# Substitutions in a nanobody against a Mucorales prolyl 4-hydroxylase domain protein

The target is a prolyl 4-hydroxylase alpha subunit domain-containing protein from Mucorales.

Target sequence, possibly a single domain: MPSTTSFDLFGDLSQEEQKDLDKRRHHLNKEVGEKISSLSSDPNQRTMAENRLVFSRARSKEMDKPGLHYQLLSQSECQHVLDTCRLETEWTTDRHSAFATTDIPIRNHDQLAFLEKLIKDRLFDELANHYGFNPTDLEFRDIFLVKYSANGQKGLRLHTDGCLFSLTLLISHEHDFQGGGTYYGSIDKVIHLKQGDAAYHAARVMHSGIDITQGERYILVGFVDTVDTIAKDKRANKQMLRN

Starting nanobody, numbered sequentially along the chain: EVQLVESGGGLVQPGGSLRLSCAASGRTDDIKVMAWYRQAPGKGRELVAGINEFDFALYADSVKGRFTISRDNAKNTLYLQMNSLRPEDTAVYYCAAGRRGGFSESRLSESNMDYWGQGTLVTVSS

The two are predicted to dock like this:
Amino acid sequence: MPSTTSFDLFGDLSQEEQKDLDKRRHHLNKEVGEKISSLSSDPNQRTMAENRLVFSRARSKEMDKPGLHYQLLSQSECQHVLDTCRLETEWTTDRHSAFATTDIPIRNHDQLAFLEKLIKDRLFDELANHYGFNPTDLEFRDIFLVKYSANGQKGLRLHTDGCLFSLTLLISHEHDFQGGGTYYGSIDKVIHLKQGDAAYHAARVMHSGIDITQGERYILVGFVDTVDTIAKDKRANKQMLRN
Amino acid sequence: EVQLVESGGGLVQPGGSLRLSCAASGRTDDIKVMAWYRQAPGKGRELVAGINEFDFALYADSVKGRFTISRDNAKNTLYLQMNSLRPEDTAVYYCAAGRRGGFSESRLSESNMDYWGQGTLVTVSS
């Protein structure tokens, strides 16, 4: 990461220092390539860390296209969530500091917590097969509801997510709002889901929530990562809060 | 309440081409995915290609680069352009349509297909 804070940061690298950095980068890339070549082609024969490594090095336009899952939730399931959302008063904007959303977590919500297991049961085999993981490698880092409103937060600017895969599931009926949709940079298009349909994508894909112009749009968002990475990040966060 | 009728099958020499069509009628407004499956004699039915309402297409590895799926929404018609045909492409080809389930690069489950055509025979032989 180049820093622009002092005049010496980029101008002070000697030719010898630059050569040494280039050697280290080349050596690291070679080691990773050799490790990947030695691994089984079957994700079920690899550890979750190895599966993450293989996925992170794979560069494929096809893998960066969003996947679709139609009727991940039924219309009646979406209506239950929507009724709960309309009664909810605990919406906040401080849970995701880099790209703030108006949201609530579902994990400890009496009316909504069941959705986490339901969605895992319906989707995680598909995610694992598509991206080259064992289903038991994967877990939700976070799963939450987002509210967009023509009178409040209307959308979300272009960004990437801090996880492996992201899920967006439309809870609102499509006639409850105007505008919206999700732009995906990998396909240079906006996708407009219908109620209960979901799109998922590699978290490295640039995407944005297009502004609604009328009404309210509720979506369910899931951030998925490997179990070991989630556990590691929990320990790091806990240590910072203690200090 | 959706009816699917395939056409365009026939006998063709190796290296040749065929275009299959599938006309959809009835209550088609709920259809999210359409697909071609095929079944060779003595084998299970397998996915050939699928397309969703956003025109994202996916293909079995065995047909990538040779087959192209497309549709014409105005006519409610699904197409499969088959080029560089091989004897192993010989099969009954089925049109299918679904309202739910996953659509991603690696998977389009047969069990998610709600409607099926009767099939059209493609024979690739000298």

None of these binders was made or tested, so every structure and outcome is computed rather than measured.

## G102→S

The first mutant carries G102→S in the binder's CDR3 and is predicted to improve binding over the starting design. Glycine only grazes target L68, H69 and E126, whereas serine rests against E126, on a target helix. A small polar side chain probably suits this spot because it fills a little space beside an acidic group. The mutant becomes the incumbent, the design on which the next substitution is made.

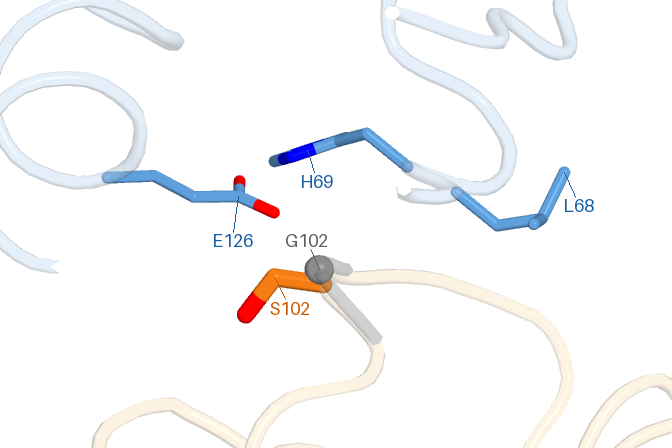
G102→S beside target L68, H69 and E126, with the old side chain in gray, the new one in orange and target residues in blue. In every panel, a dashed line is a polar contact in that particular model; a bond that most other predictions lack is treated as absent in the text.

## G101→S

One position earlier in CDR3, G101→S comes out far behind in the prediction. In the incumbent, the backbone of G101 hydrogen-bonds to the backbone of target Y70. The mutant cannot be placed on the target with confidence, so it offers no new contacts to interpret. The loop may need glycine's small size or conformational freedom to bring the backbones together. G101 stays.

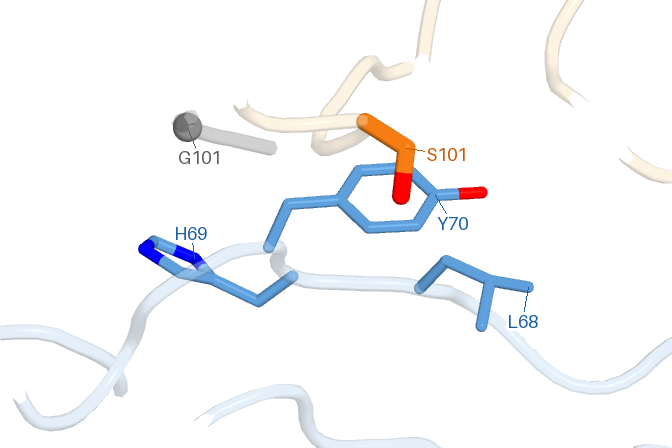
G101→S laid onto the earlier design's pose, with target L68, H69 and Y70.

## V33→I

In CDR1, V33→I is predicted to improve binding. Both valine and isoleucine lie against Y70, in a target loop, so the partner is unchanged. Isoleucine is larger by one carbon and may cover the aromatic ring more fully, although the contacts alone do not show this. I33 joins S102 in the incumbent.

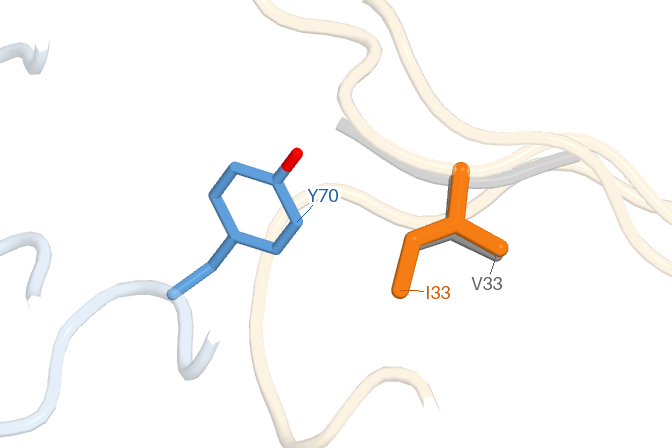
V33→I beside target Y70.

## K32→R

The neighboring CDR1 substitution, K32→R, comes out ahead in the prediction. Lysine leans on target Y70 and forms a salt bridge with target D197. Arginine keeps both interactions and also reaches target K194, despite their shared positive charge. Meanwhile, a close approach between the negative charges of binder E53 and target D197 disappears.

Arginine's broad, flat guanidinium group suits both aromatic and acidic neighbors. That fit, with the relief at E53, plausibly outweighs any repulsion from K194. R32 is carried forward.

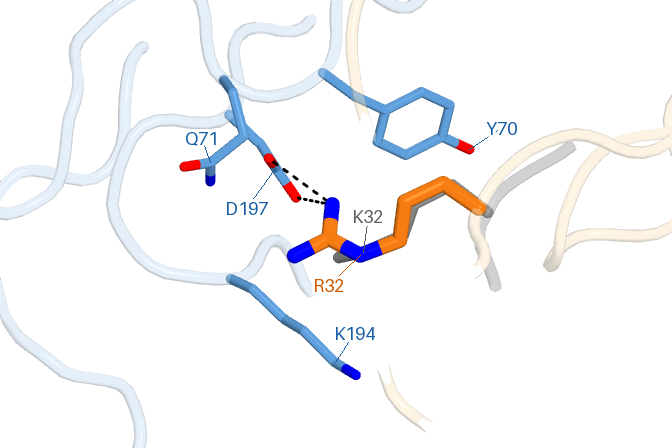
K32→R among target Y70, Q71, K194 and D197.

## D29→F and S104→N

This mutant combines D29→F in CDR1 with S104→N in CDR3, and the pair is predicted to improve binding. Binder position 29 only brushes target K194 with either side chain. At position 104, the incumbent's serine makes glancing contact with target E126, H130 and Y200, while asparagine hydrogen-bonds to H130 and Y200 and sits against H130. Nearby, binder S106 settles against H130 too and gives up a hydrogen bond to target N129.

Asparagine's amide can both donate and accept hydrogen bonds, which makes it a tempting explanation, but neither substitution is tested alone. Both enter the incumbent.

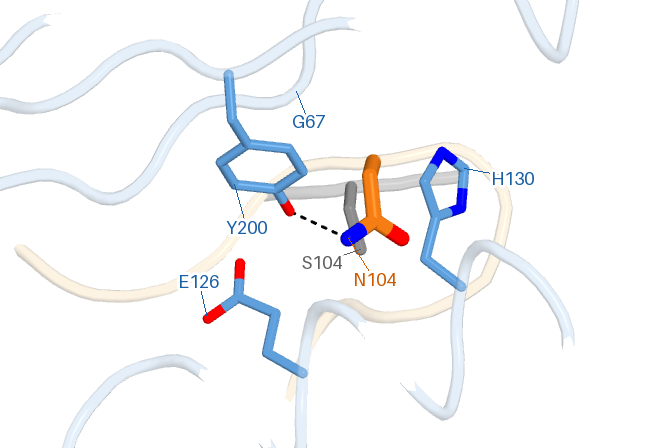
S104→N with target G67, E126, H130 and Y200.

## F56→Y

Adding a hydroxyl in CDR2 through F56→Y is predicted to impair binding severely. Phenylalanine nestles among target P66, L68, I187 and I191, a nonpolar patch. Tyrosine keeps I187 and meets target K189, but leaves the rest of the patch. Binder E53 also loses its contact with target Y70. Burying a hydroxyl without a hydrogen-bond partner is costly, which may be why the ring shifts. The incumbent keeps F56.

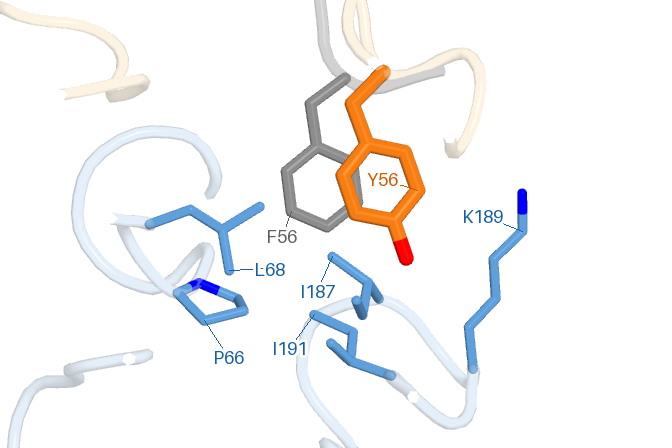
F56→Y with target P66, L68, I187, K189 and I191.

## N104→Y

With N104→Y in CDR3, the mutant falls far behind in the prediction. Tyrosine lies against target E126 and H130 but lacks asparagine's hydrogen bonds to target H130 and Y200. Binder S106 also loses its hydrogen bond and packing with H130. The ring seems too bulky to preserve this polar arrangement, and N104 remains.

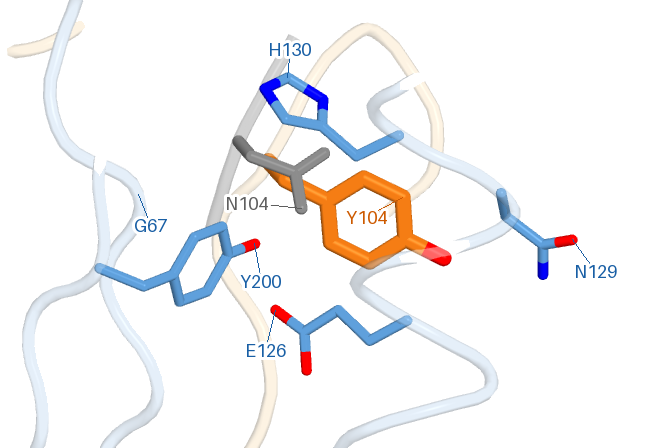
N104→Y with target G67, E126, N129, H130 and Y200.

## I33→W and R100→W

Together, I33→W in CDR1 and R100→W in CDR3 are predicted to impair binding greatly. Each position keeps its partner, target Y70 for 33 and target Q71 for 100. The changes appear elsewhere: binder E53 leaves Y70, and binder N104 trades its hold on target H130 for a hydrogen bond to target E126. The large rings may push the loops out of place, though the effect cannot be assigned to either one. Neither is kept.

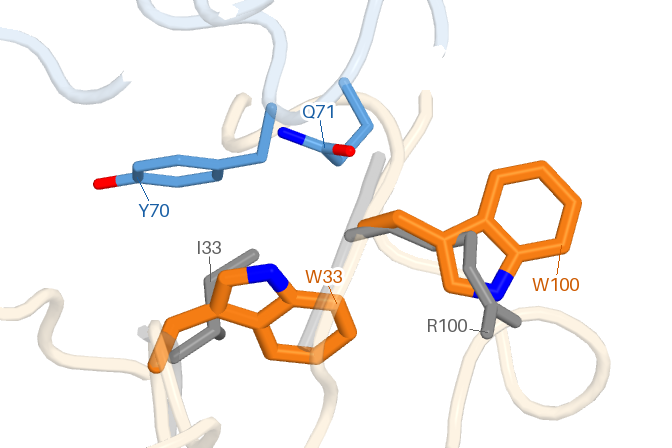
I33→W and R100→W beside target Y70 and Q71.

## G101→S on the current incumbent

G101→S is now made in a design that has since gained F29, R32, I33 and N104, and it again comes out far behind in the prediction. As before, glycine's backbone hydrogen bond to target Y70 gives way to a complex that cannot be modelled reliably. The intervening substitutions apparently do not make room for serine, so the incumbent is unchanged.

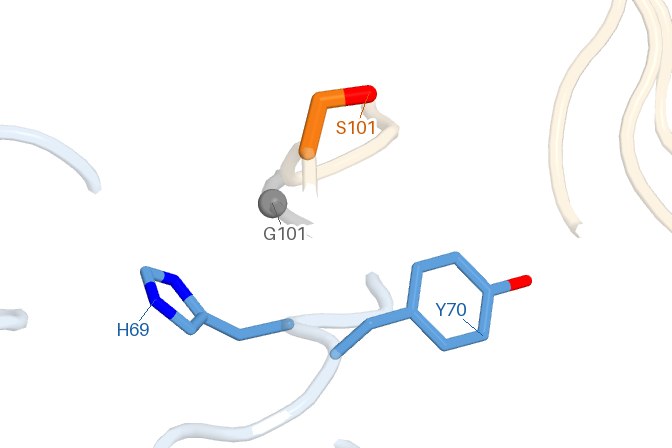
G101→S near target H69 and Y70.

## I33→N

Back in CDR1, I33→N is predicted to impair binding. Isoleucine sits firmly against target Y70, while asparagine hardly reaches it. Binder E53 leaves Y70 as well, forming a salt bridge with target K194 but approaching the like charge of target D197. Binder F54 gains contact with target H192, and binder S106 lets go of target H130.

Taken with the valine result, this suggests that position 33 benefits from nonpolar surface against Y70. The incumbent retains I33.

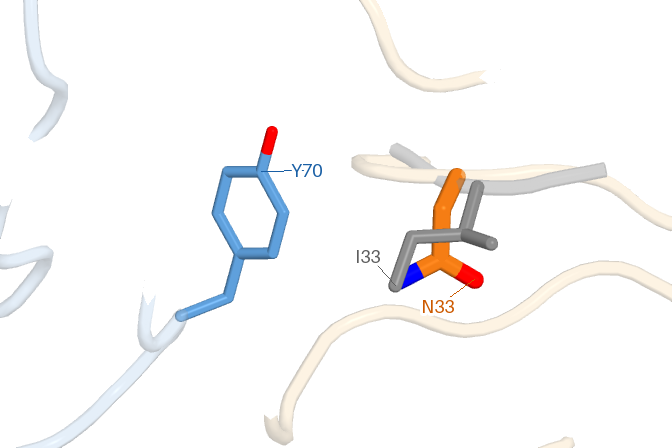
I33→N beside target Y70.

## S106→D

The CDR3 mutant S106→D comes out behind in the prediction. Serine touches and hydrogen-bonds to target H130, whereas aspartate bonds to the adjacent target N129. Binder N104 also switches from H130 to target E126, and binder E105 loses target E62, although binder N52 gains contact with target Y70. The loop's weakened hold on H130 is a likely cost. S106 stays.

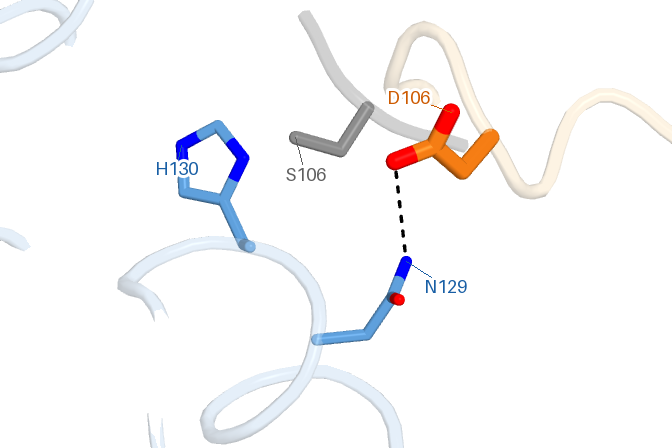
S106→D with target N129 and H130.

## R32→D

Reversing a CDR1 charge with R32→D is predicted to impair binding sharply. Aspartate still meets target Y70, but the electrostatics swap: it forms a salt bridge with target K194 and faces the like charge of target D197. Binder R99 takes up a salt bridge with D197, close to the positive K194, and binder N52 hydrogen-bonds to Y70. Binder R100 loses target Q71, and binder N104 loses target H130.

Since lysine and arginine both pair with D197, position 32 appears better placed to serve that acid than to serve K194. R32 is retained.

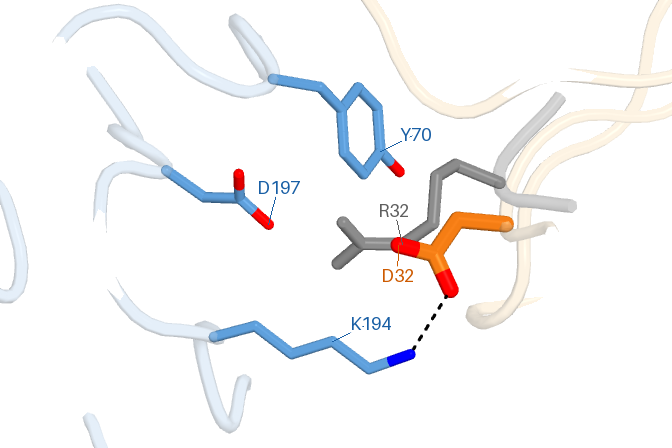
R32→D among target Y70, K194 and D197.

## G101→F

G101→F, in CDR3, leaves the mutant far behind in the prediction. As with serine, no trustworthy placement emerges, so the fate of the backbone hydrogen bond to target Y70 cannot be read. That a small polar residue and a large nonpolar one fare alike suggests that having a side chain here is itself the difficulty. The incumbent keeps its glycine.

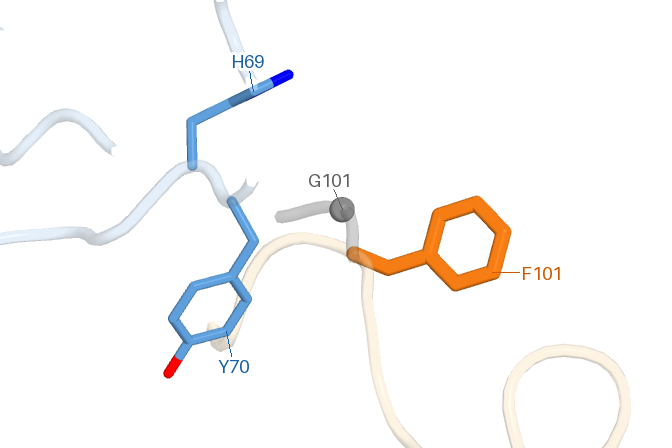
G101→F near target H69 and Y70.

## N104→H and R107→H

The paired CDR3 substitutions N104→H and R107→H are predicted to impair binding. H104 keeps a hydrogen bond to target H130 and rests against it and target N129, but lacks asparagine's bond to target Y200. Where R107 only skims target D125 and E126, H107 presses against both and hydrogen-bonds to N129. Binder N52 gains contact with target Y70.

Against these gains, binder S102 and S106 lose hydrogen bonds to target H69 and H130 respectively, and binder E105 leaves target E62. The added contact along the helix may come at the expense of the loop's other interactions, but the two substitutions cannot be judged separately. Neither is adopted.

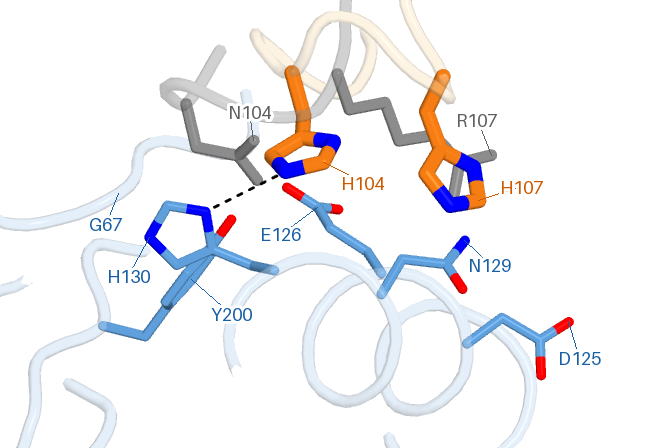
N104→H and R107→H with target G67, D125, E126, N129, H130 and Y200.

## The final design

The best design carries D29→F, K32→R, V33→I, G102→S and S104→N. It comes out far ahead of the starting nanobody in the prediction, and its interface is modelled with confidence.

Final sequence: EVQLVESGGGLVQPGGSLRLSCAASGRTFDIRIMAWYRQAPGKGRELVAGINEFDFALYADSVKGRFTISRDNAKNTLYLQMNSLRPEDTAVYYCAAGRRGSFNESRLSESNMDYWGQGTLVTVSS

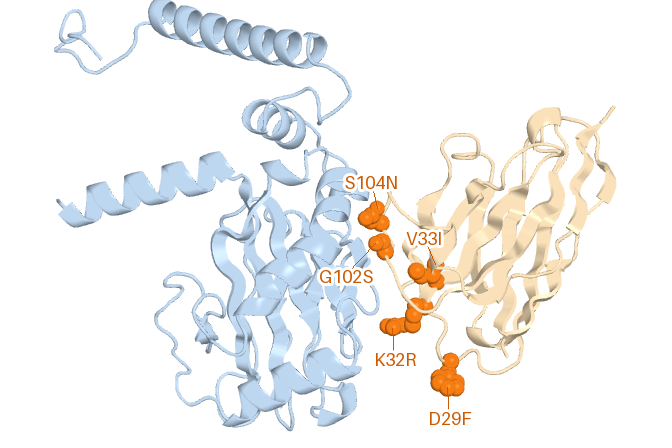
The whole final complex, with the target in pale blue, the binder in pale orange and the side chains that differ from the start as orange spheres.

## What this target wants from a binder

Around target Y70, the predictions favor a positive residue at binder position 32, preferably arginine, to pair with target D197, and a medium-sized nonpolar one at 33, with isoleucine the best tried. In CDR2, F54 and F56 cover the hydrophobic patch around target L68 and I191, and position 56 does better without a hydroxyl.

In CDR3, G101 and F103 make backbone hydrogen bonds to target Y70 and L68. Around them, the predictions favor compact, neutral polar side chains: S102 for target H69 and E126, N104 for target H130 and Y200, and S106 for H130. The separate contributions of N104 and the peripheral F29 remain unresolved.

The predictions argue against replacing G101, placing aspartate at 32 or 106, asparagine at 33 or tyrosine at 56 or 104, and introducing the tryptophan or histidine pairs. They favor modest changes that fill out the interface while preserving its backbone pairing and its hold on target H130.